# Engineering an antibody Fv against a KTSC domain-containing protein

The target was a KTSC domain-containing protein from Actinomycetota: MIDVRMVPVASSNLAEVGYEGGNLYVRFRSGGLYVYSGVPPATHAALMGAASKGSYLHRFVKLFHPCRRVG

The starting Fv, with VH and VL each numbered sequentially, was: VH: QVQLKQSGAELVRPGASVKLSCKASGYTLTDYVMNWLKKRPGQGLEWIARIFSEDGETYYNENFKDKATLTAEKSSSNVYMQLSSLTSEDSAVYFCARLVRRLGGTDAPGMLVWGTGTTVTVSS VL: DIVMTQSQKFMSTSGGDRVSITCKTSQNLENSVAWFQQKPGQSPKLLIYSASNRYTGVSDRFTGSGSGTEFIFTISYAQSEDLADYFCHQMTSKSSTFGAGTKLELK

A model of the two together, with the target as the first chain:
């Protein structure tokens, strides 16, 4: 069970995003829930402000931060 | 095994341009990012730019935006860096380095695969 | 722009001693700092990623610590093969920055 507040986002691929203590939580519309660790606050802010959050995640988060599936 | 083969040493005159190449070979991930870096004797590494293999989109260090131009040729697995208006300040060893990403909890992205470097010497 | 500051340009060792190198950053990077080693005439080698994780095959004499804006790289028993330049490194979505480097030398 996740205690992080998840925020719905407008995206074709992402359903919800949460962020706490350097951990970026992403729920995909396919249902998977992933956490990316070591994510700076500025990167989270940039993701939330991006015109395409799915593209931003793919290009600027997935390639630079470790991840694991948590749900 | 993933290898990055860089073009040979260059001796060039001030004001000229040079085009360096970096060829990827071996098993590769579906997505990768190629970086170029500069190393001068007695100085630290400087990141020049990166290019995304998927669509050729590039990002430049502001200090190099008027100096370097990156391009990619997918069919040959080559990435190129052209350096223009060469001066003695451009004499250095230039490295390409590929960002490697593995899925799974223990793997992390990083510049894990480096080319052997190309020495550029700008002579008077 | 993110600035990576290694205040020590040179560090000396007489062999077998503990050497620590500090890297300060201009922004909170959480743990997203790596450490590289570069020996003369060679390509850089990744030693530490995510502030404290040793990359595969890296000796346990190399450790990293810190988070946020201050990071420390430590060699527990410095050996002659450890004489090299050491760089802290950060990588964001659109940029990459190295510290100016610290050269480890014999006393």
């Amino acid at each position: 069970m996740i205690d992080v507040r998840m925020v719905p986002v407008a995206s074709s691929n992402l359903a919800e995003v949460g962020y706490e203590g350097g951990n970026l939580y992403v729920r995909f519309r396919s249902g998977g829930l992933y956490v990316y660790s070591g994510v700076p606050p500025a990167t989270h802010a940039a993701l939330m402000g991006a015109a395409s959050k799915g593209s931003y995640l793919h290009r600027f988060v997935k390639l630079f931060h470790p991840c694991r599936r948590v749900g | 095994q993933v290898q990055l083969k860089q073009s040979g040493a260059e001796l060039v005159r001030p004001g000229a341009s040079v085009k360096l190449s970096c060829k990827a070979s071996g098993y590769t991930l579906t997505d990768y990012v190629m970086n170029w870096l500069k190393k001068r004797p007695g100085q630290g590494l400087e990141w020049i730019a990166r290019i995304f293999s998927e669509d050729g989109e590039t990002y430049y260090n502001e200090n190099f935006k008027d100096k370097a131009t990156l391009t990619a040729e997918k069919s040959s697995s080559n990435v190129y860096m052209q350096l223009s208006s060469l001066t003695s300040e451009d004499s250095a060893v230039y490295f390409c380095a590929r960002l490697v990403r593995r899925l799974g909890g223990t793997d992390a992205p990083g510049m894990l695969v480096w080319g052997t470097g190309t020495t550029v010497t700008v002579s008077s | 722009d993110i600035v990576m500051t290694q205040s020590q340009k040179f560090m000396s060792t007489s062999g077998g001693d503990r050497v620590s190198i500090t890297c300060k950053t201009s922004q909170n990077l959480e743990n997203s700092v790596a450490w590289f080693q570069q020996k003369p005439g060679q390509s850089p080698k990744l030693l530490i990623y995510s502030a404290s994780n040793r990359y595969t095959g890296v000796s346990d004499r190399f450790t990293g610590s810190g988070s946020g804006t201050e990071f420390i790289f430590t060699i527990s028993y410095a050996q002659s093969e450890d004489l090299a330049d050491y760089f802290c490194h950060q990588m964001t979505s659109k940029s990459s920055t190295f510290g100016a480097g610290t050269k480890l030398e014999l006393k």

All structures and judgments of binding here were predicted by computation, and none was measured.

## CDR-L3 and target F60 and F64

The first variant was VH L103R with VL M91P/S93N. VH L103 had no stable contact, while VL M91 rested on target F64 and VL S93 on target F60. The variant was predicted to bind better and became the parent. VH R103 made no lasting contact either, and the new VL residues only grazed the target's phenylalanines, so the contacts did not explain the gain.

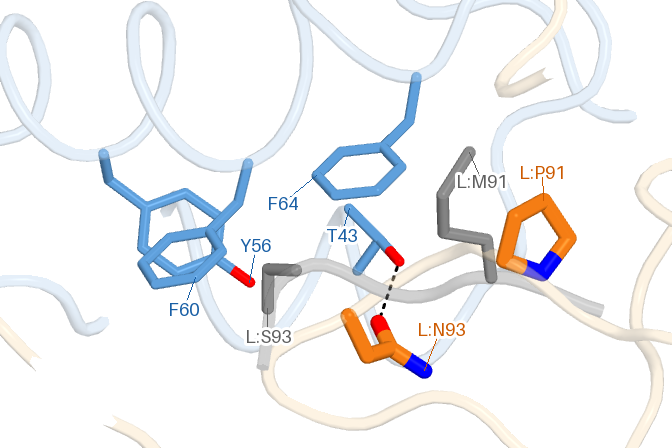
VL M91P/S93N near target F60 and F64, with old side chains gray, new ones orange and target residues blue. Throughout, dashed lines are the polar contacts of just the one model drawn; the text goes by what most predictions agree on, which may be fewer bonds.

## CDR-H3 and the surrounding loops

In VH R101K/A108G with VL E30I, the original arginine lay against target L63, the alanine skimmed target L63 through P66, and the glutamate met target G22, G38 and V39. Predicted binding was far worse. No reliable complex emerged, leaving the cause unresolved.

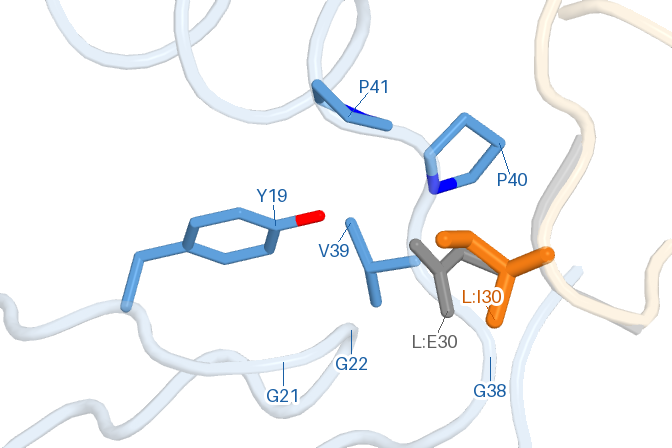
VL E30I overlaid on the parent's pose, near target G22, G38 and V39.

VH D31Y/P109V with VL N28T altered slight contacts with target H58 and F64 and a firmer one with target P41, respectively. These substitutions were expected to hurt greatly. The Fv could not be placed with confidence, so there were no new contacts to interpret.

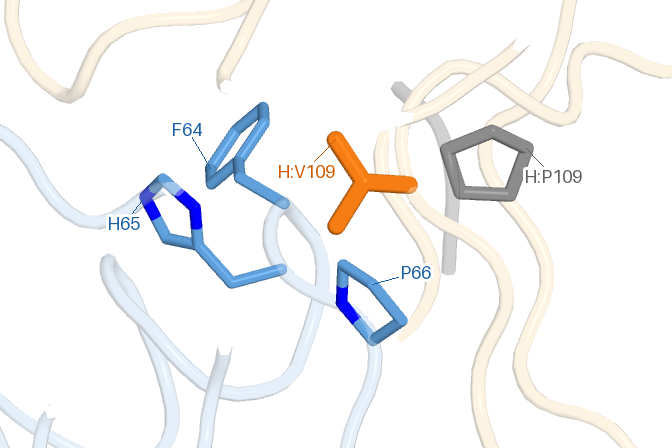
VH P109V beside target F64, H65 and P66.

Next came VH L99F/D107G with VL S32T. VH L99 touched target F64, VH D107 touched target P66, and VL S32 hydrogen-bonded to the backbone of target G38. The modelled interface deteriorated sharply. VH F99 kept its partner and VL N93 gained a hydrogen bond to target Y56, but VH G107 lost contact, and VL T32 met target G38 and H65 without the serine's bond. Those losses may have outweighed the gains.

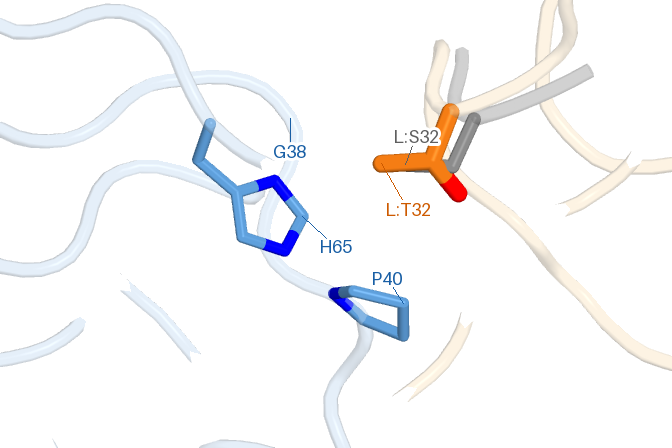
VL S32T beside target G38, P40 and H65.

VH D31P/D107Y with VL S32G replaced residues that brushed target H58, leaned on target P66 and bonded to target G38, respectively. The combination was predicted to weaken binding. The Fv shifted, with VH Y107 meeting target L63 and F64 and bonding to the former backbone to backbone, while VH R102 reached target P66. VH P31 and VL G32 lost contact, again suggesting that the serine's bond mattered.

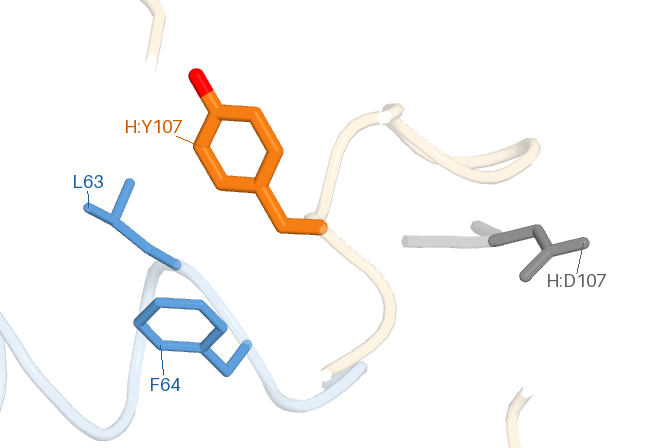
VH D107Y near target L63 and F64, with the parent overlaid on the new pose.

In VH Y59M/T106K with VL N28I, the tyrosine had rested on target F60, the threonine had grazed target P66 and C67, and the asparagine had met target P41. The set was predicted to be strongly deleterious and gave no dependable pose. Loss of aromatic packing was one possible cause.

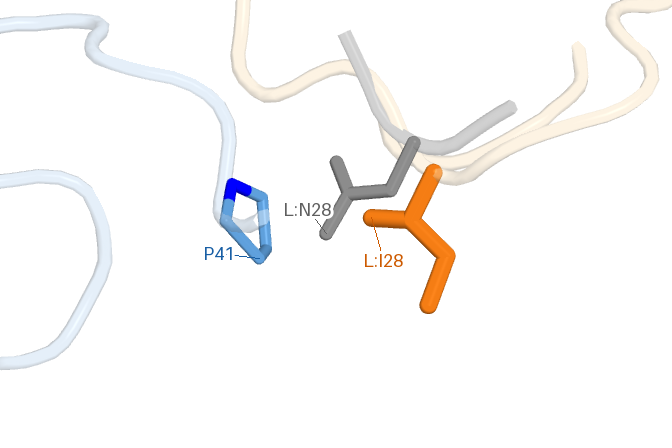
VL N28I beside target P41.

VH V33T/F52L with VL T92I changed a valine just touching target L63, a phenylalanine against target R59 and F60, and a threonine against target F64. This variant was predicted to bind far worse. Its placement was uncertain, although leucine may have been a poor replacement for the broad ring of VH F52.

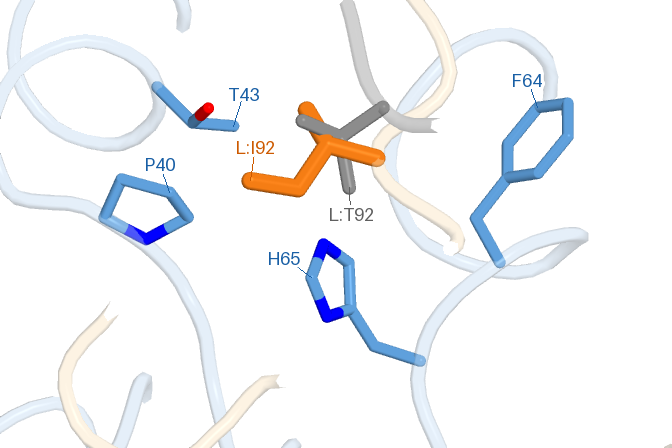
VL T92I near target P40, T43, F64 and H65.

VH Y59N/L99I/A108H altered packing against target F60 and F64, along with the alanine's glancing contacts from target L63 to P66. The modelled interface deteriorated greatly. In a shifted pose, VH I99 met target L63 and F64, VH H108 grazed target P66, and VH N59 lost contact. VH D31 and V33 gained contacts, but VL E30, S32 and K94 lost theirs with target G38 or F60, suggesting that the shift came at the light chain's expense.

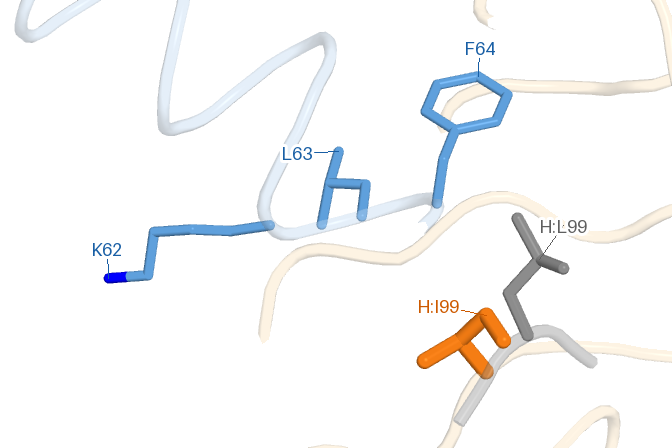
VH L99I near target K62, L63 and F64, with the parent overlaid on the new pose.

VH T106Y/A108P with the reversion VL P91M changed three residues in only faint contact with the target stretch from L63 to C67. It was expected to hurt binding. VL M91 regained its packing against target F64, but VH Y106 merely brushed target L63 and VH P108 lost contact. Proline may have constrained CDR-H3 unfavorably, though its effect was not isolated.

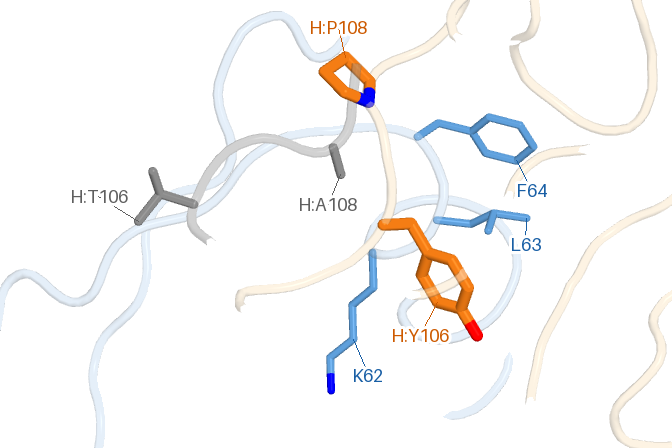
VH T106Y/A108P near target K62, L63 and F64, with the parent overlaid on the new pose.

## CDR-L1 and the target's glycine-containing loops

VH M34D with VL E30I/Y55H changed only one residue in stable contact, VL E30, which lay against target G22, G38 and V39. The modelled interface improved, and this variant became the parent. VL I30 covered target G22, G38 and P41, an uncharged patch that plausibly suited isoleucine better than glutamate. Meanwhile, VH L99 reached target L63, and VH T106 and G110 formed hydrogen bonds to the backbones of target C67 and L63, respectively. VL E30I had also appeared in an unfavorable variant, so it could not take the credit alone.

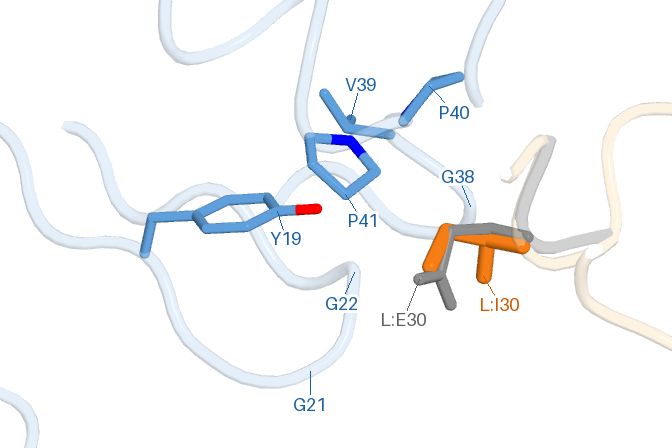
VL E30I beside target G22, G38 and P41.

## CDR-H2, the target helix and neighboring contacts

VH F52D with VL K94Y replaced two residues lying against target F60, with the phenylalanine also touching target R59. Binding was predicted to weaken severely, and no trustworthy pose emerged. A short, charged aspartate probably could not supply the ring's packing.

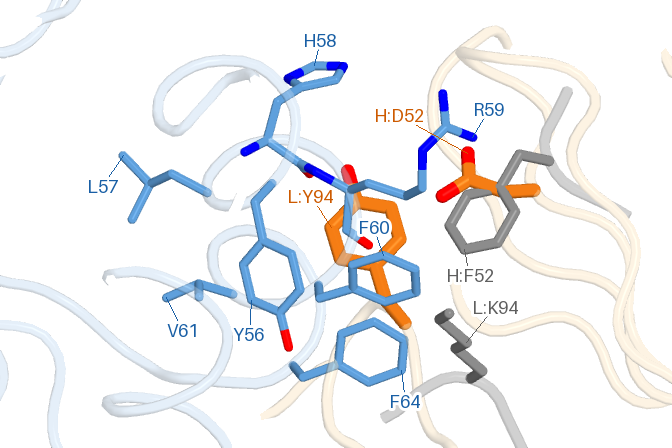
VH F52D and VL K94Y overlaid on the parent's pose, near target R59 and F60.

VH F52Y/E54D changed the same phenylalanine and a glutamate that touched and hydrogen-bonded to target H58. The pair was predicted to be roughly neutral, and the parent was retained. VH Y52 bonded to the backbone of target R59, while VH D54 kept the histidine bond and formed a salt bridge with that arginine. Lost packing between VH position 52 and target F60, and between VH R50 and target F64, may have cancelled these gains.

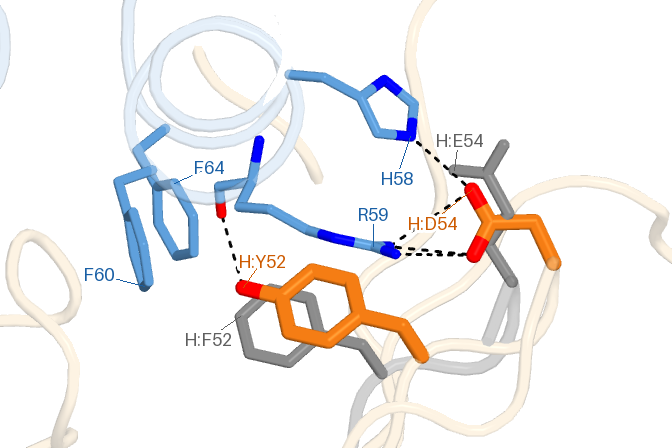
VH F52Y/E54D near target H58, R59 and F60.

In VH R101L with VL P91D/N93F, the arginine had touched target L63 and bonded to the backbone of target K62, while the VL residues had skimmed target F64 and F60. The variant was predicted to bind worse. Both VL positions made fuller contact, but VH L101 kept only its packing. The missing hydrogen bond, or an aspartate's charge against target F64, could have been responsible.

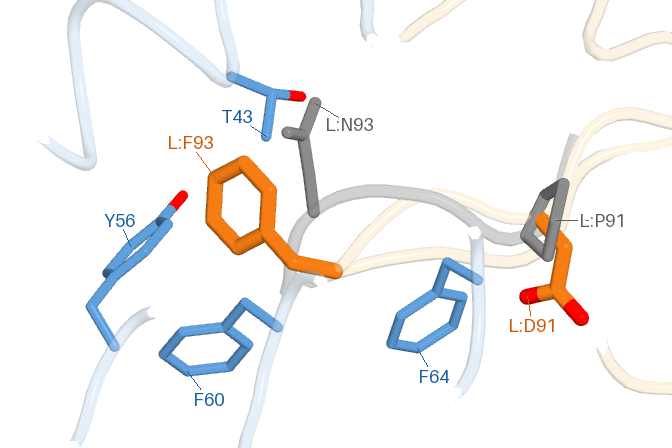
VL P91D/N93F near target F60 and F64.

VH E54G/A108F with VL I30F replaced the partner of target H58, an alanine grazing target P66, and the isoleucine over target G22, G38 and P41. These changes were expected to hurt badly. No reliable complex was obtained, so crowding by the new rings remained a conjecture.

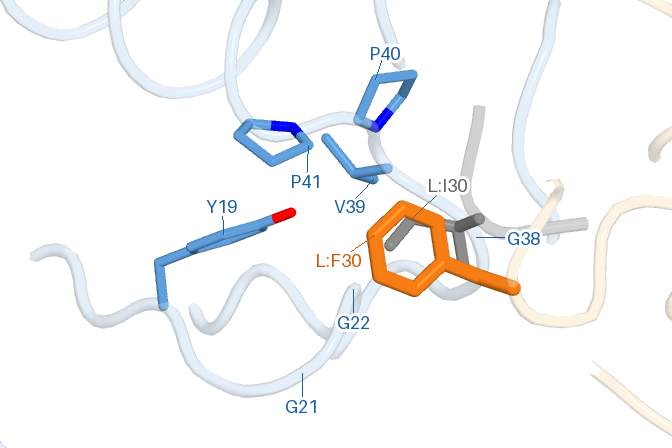
VL I30F beside target G22, G38 and P41.

VL I30Y/K94E changed that isoleucine again, together with the lysine against target F60. It was predicted to be highly deleterious. VL Y30 met target G21, G22 and G38 but not P41, and VL E94 still touched target F60. Farther away, VH T106 lost its packing and hydrogen bonds with target C67, which may explain part of the decline.

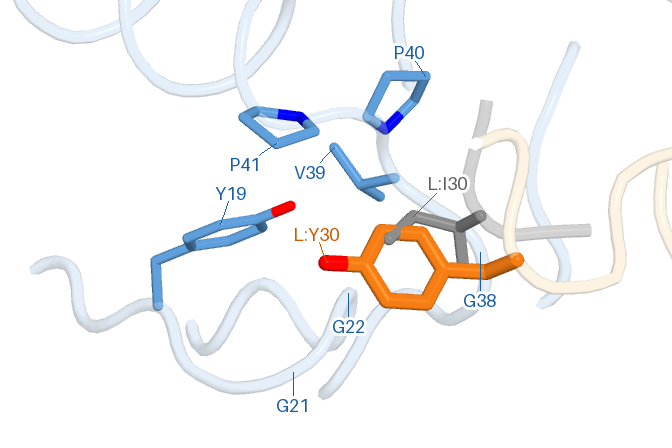
VL I30Y beside target G21, G22, G38 and P41.

VH F52L/E54R with VL K94E revisited the residues contacting target H58, R59 and F60. The modelled interface deteriorated. VH L52 touched target R59 but no longer F60, VH R54 met target H58 without a hydrogen bond, and VL E94 stayed against target F60. Lost contacts and a new positive charge near target R59 were plausible causes.

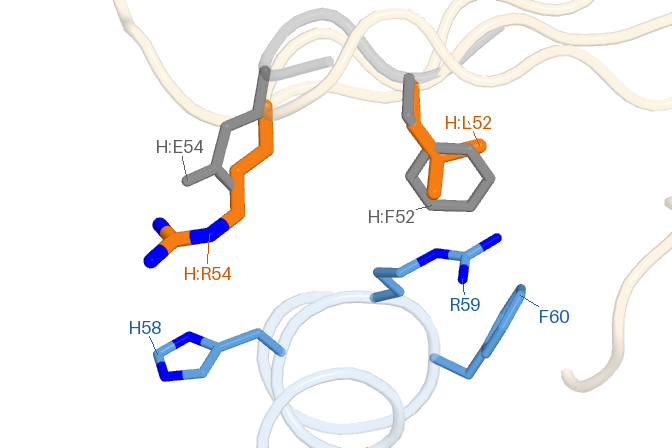
VH F52L/E54R near target H58, R59 and F60.

## CDR-H3 and the end of the target helix

In VH R101K/R102K, the first arginine had touched target L63 and bonded to the backbone of target K62, while the second had no stable partner. The pair was predicted to strengthen binding and was kept. VH K101 preserved both interactions and added a bond to the backbone of target H65, whereas VH K102 remained free of lasting contacts. Lysine's compact charged tip may have fitted better among the backbone carbonyls. Since VH R101K and VL E30I had now both proved tolerable, VH A108G became the likeliest liability in the second variant, although the backgrounds differed.

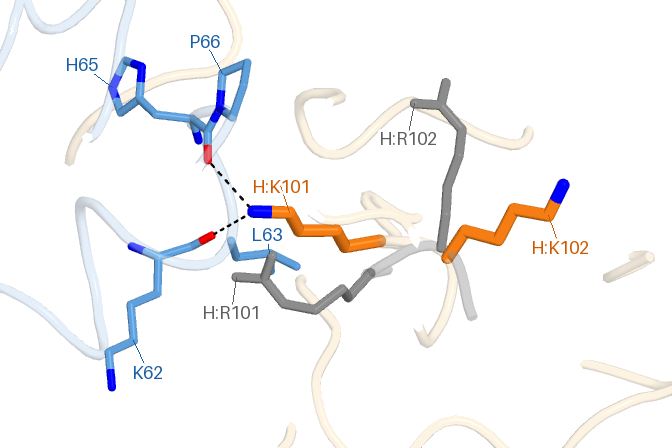
VH R101K/R102K near target K62, L63 and H65.

## The whole interface

This last variant was the best overall and was predicted to bind far better than the start. It carried VH M34D/R101K/R102K/L103R and VL E30I/Y55H/M91P/S93N.

Its sequence was: VH: QVQLKQSGAELVRPGASVKLSCKASGYTLTDYVDNWLKKRPGQGLEWIARIFSEDGETYYNENFKDKATLTAEKSSSNVYMQLSSLTSEDSAVYFCARLVKKRGGTDAPGMLVWGTGTTVTVSS VL: DIVMTQSQKFMSTSGGDRVSITCKTSQNLINSVAWFQQKPGQSPKLLIYSASNRHTGVSDRFTGSGSGTEFIFTISYAQSEDLADYFCHQPTNKSSTFGAGTKLELK

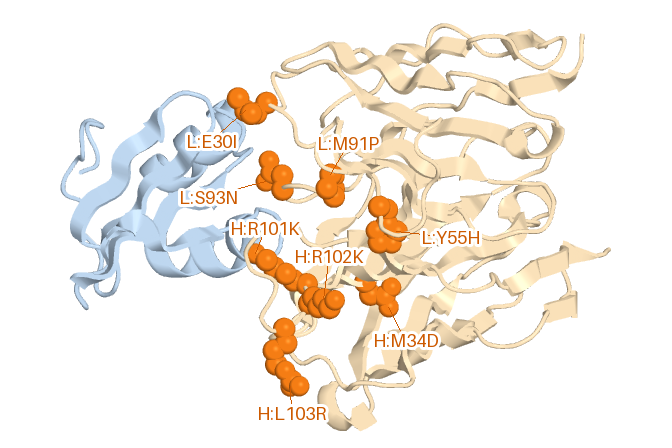
The final complex, with the target pale blue, the binder pale orange and side chains differing from the start as orange spheres.

The predictions favored nonpolar packing around target F60, L63 and F64, supplied by aromatic VH F52 and Y59, aliphatic VH V33 and L99, and the long side chains of VH R50 and VL K94. Beside this core, they favored acidic partners: VH E54 for target H58, and VH D55 and E57 for target R59. The target's backbone also carried the interface, through hydrogen bonds with VH K101, T106 and G110 and VL S32. At the edge, the preferred design placed aliphatic VL I30 over target G22, G38 and P41, with VL N28 alongside.

The predictions disfavored variants with a nonaromatic residue at VH position 52 or 59, an aromatic one at VL position 30, or a replacement for VH A108 or VL N28, S32 or K94. Because every variant combined substitutions, these preferences remain inferences about the individual positions.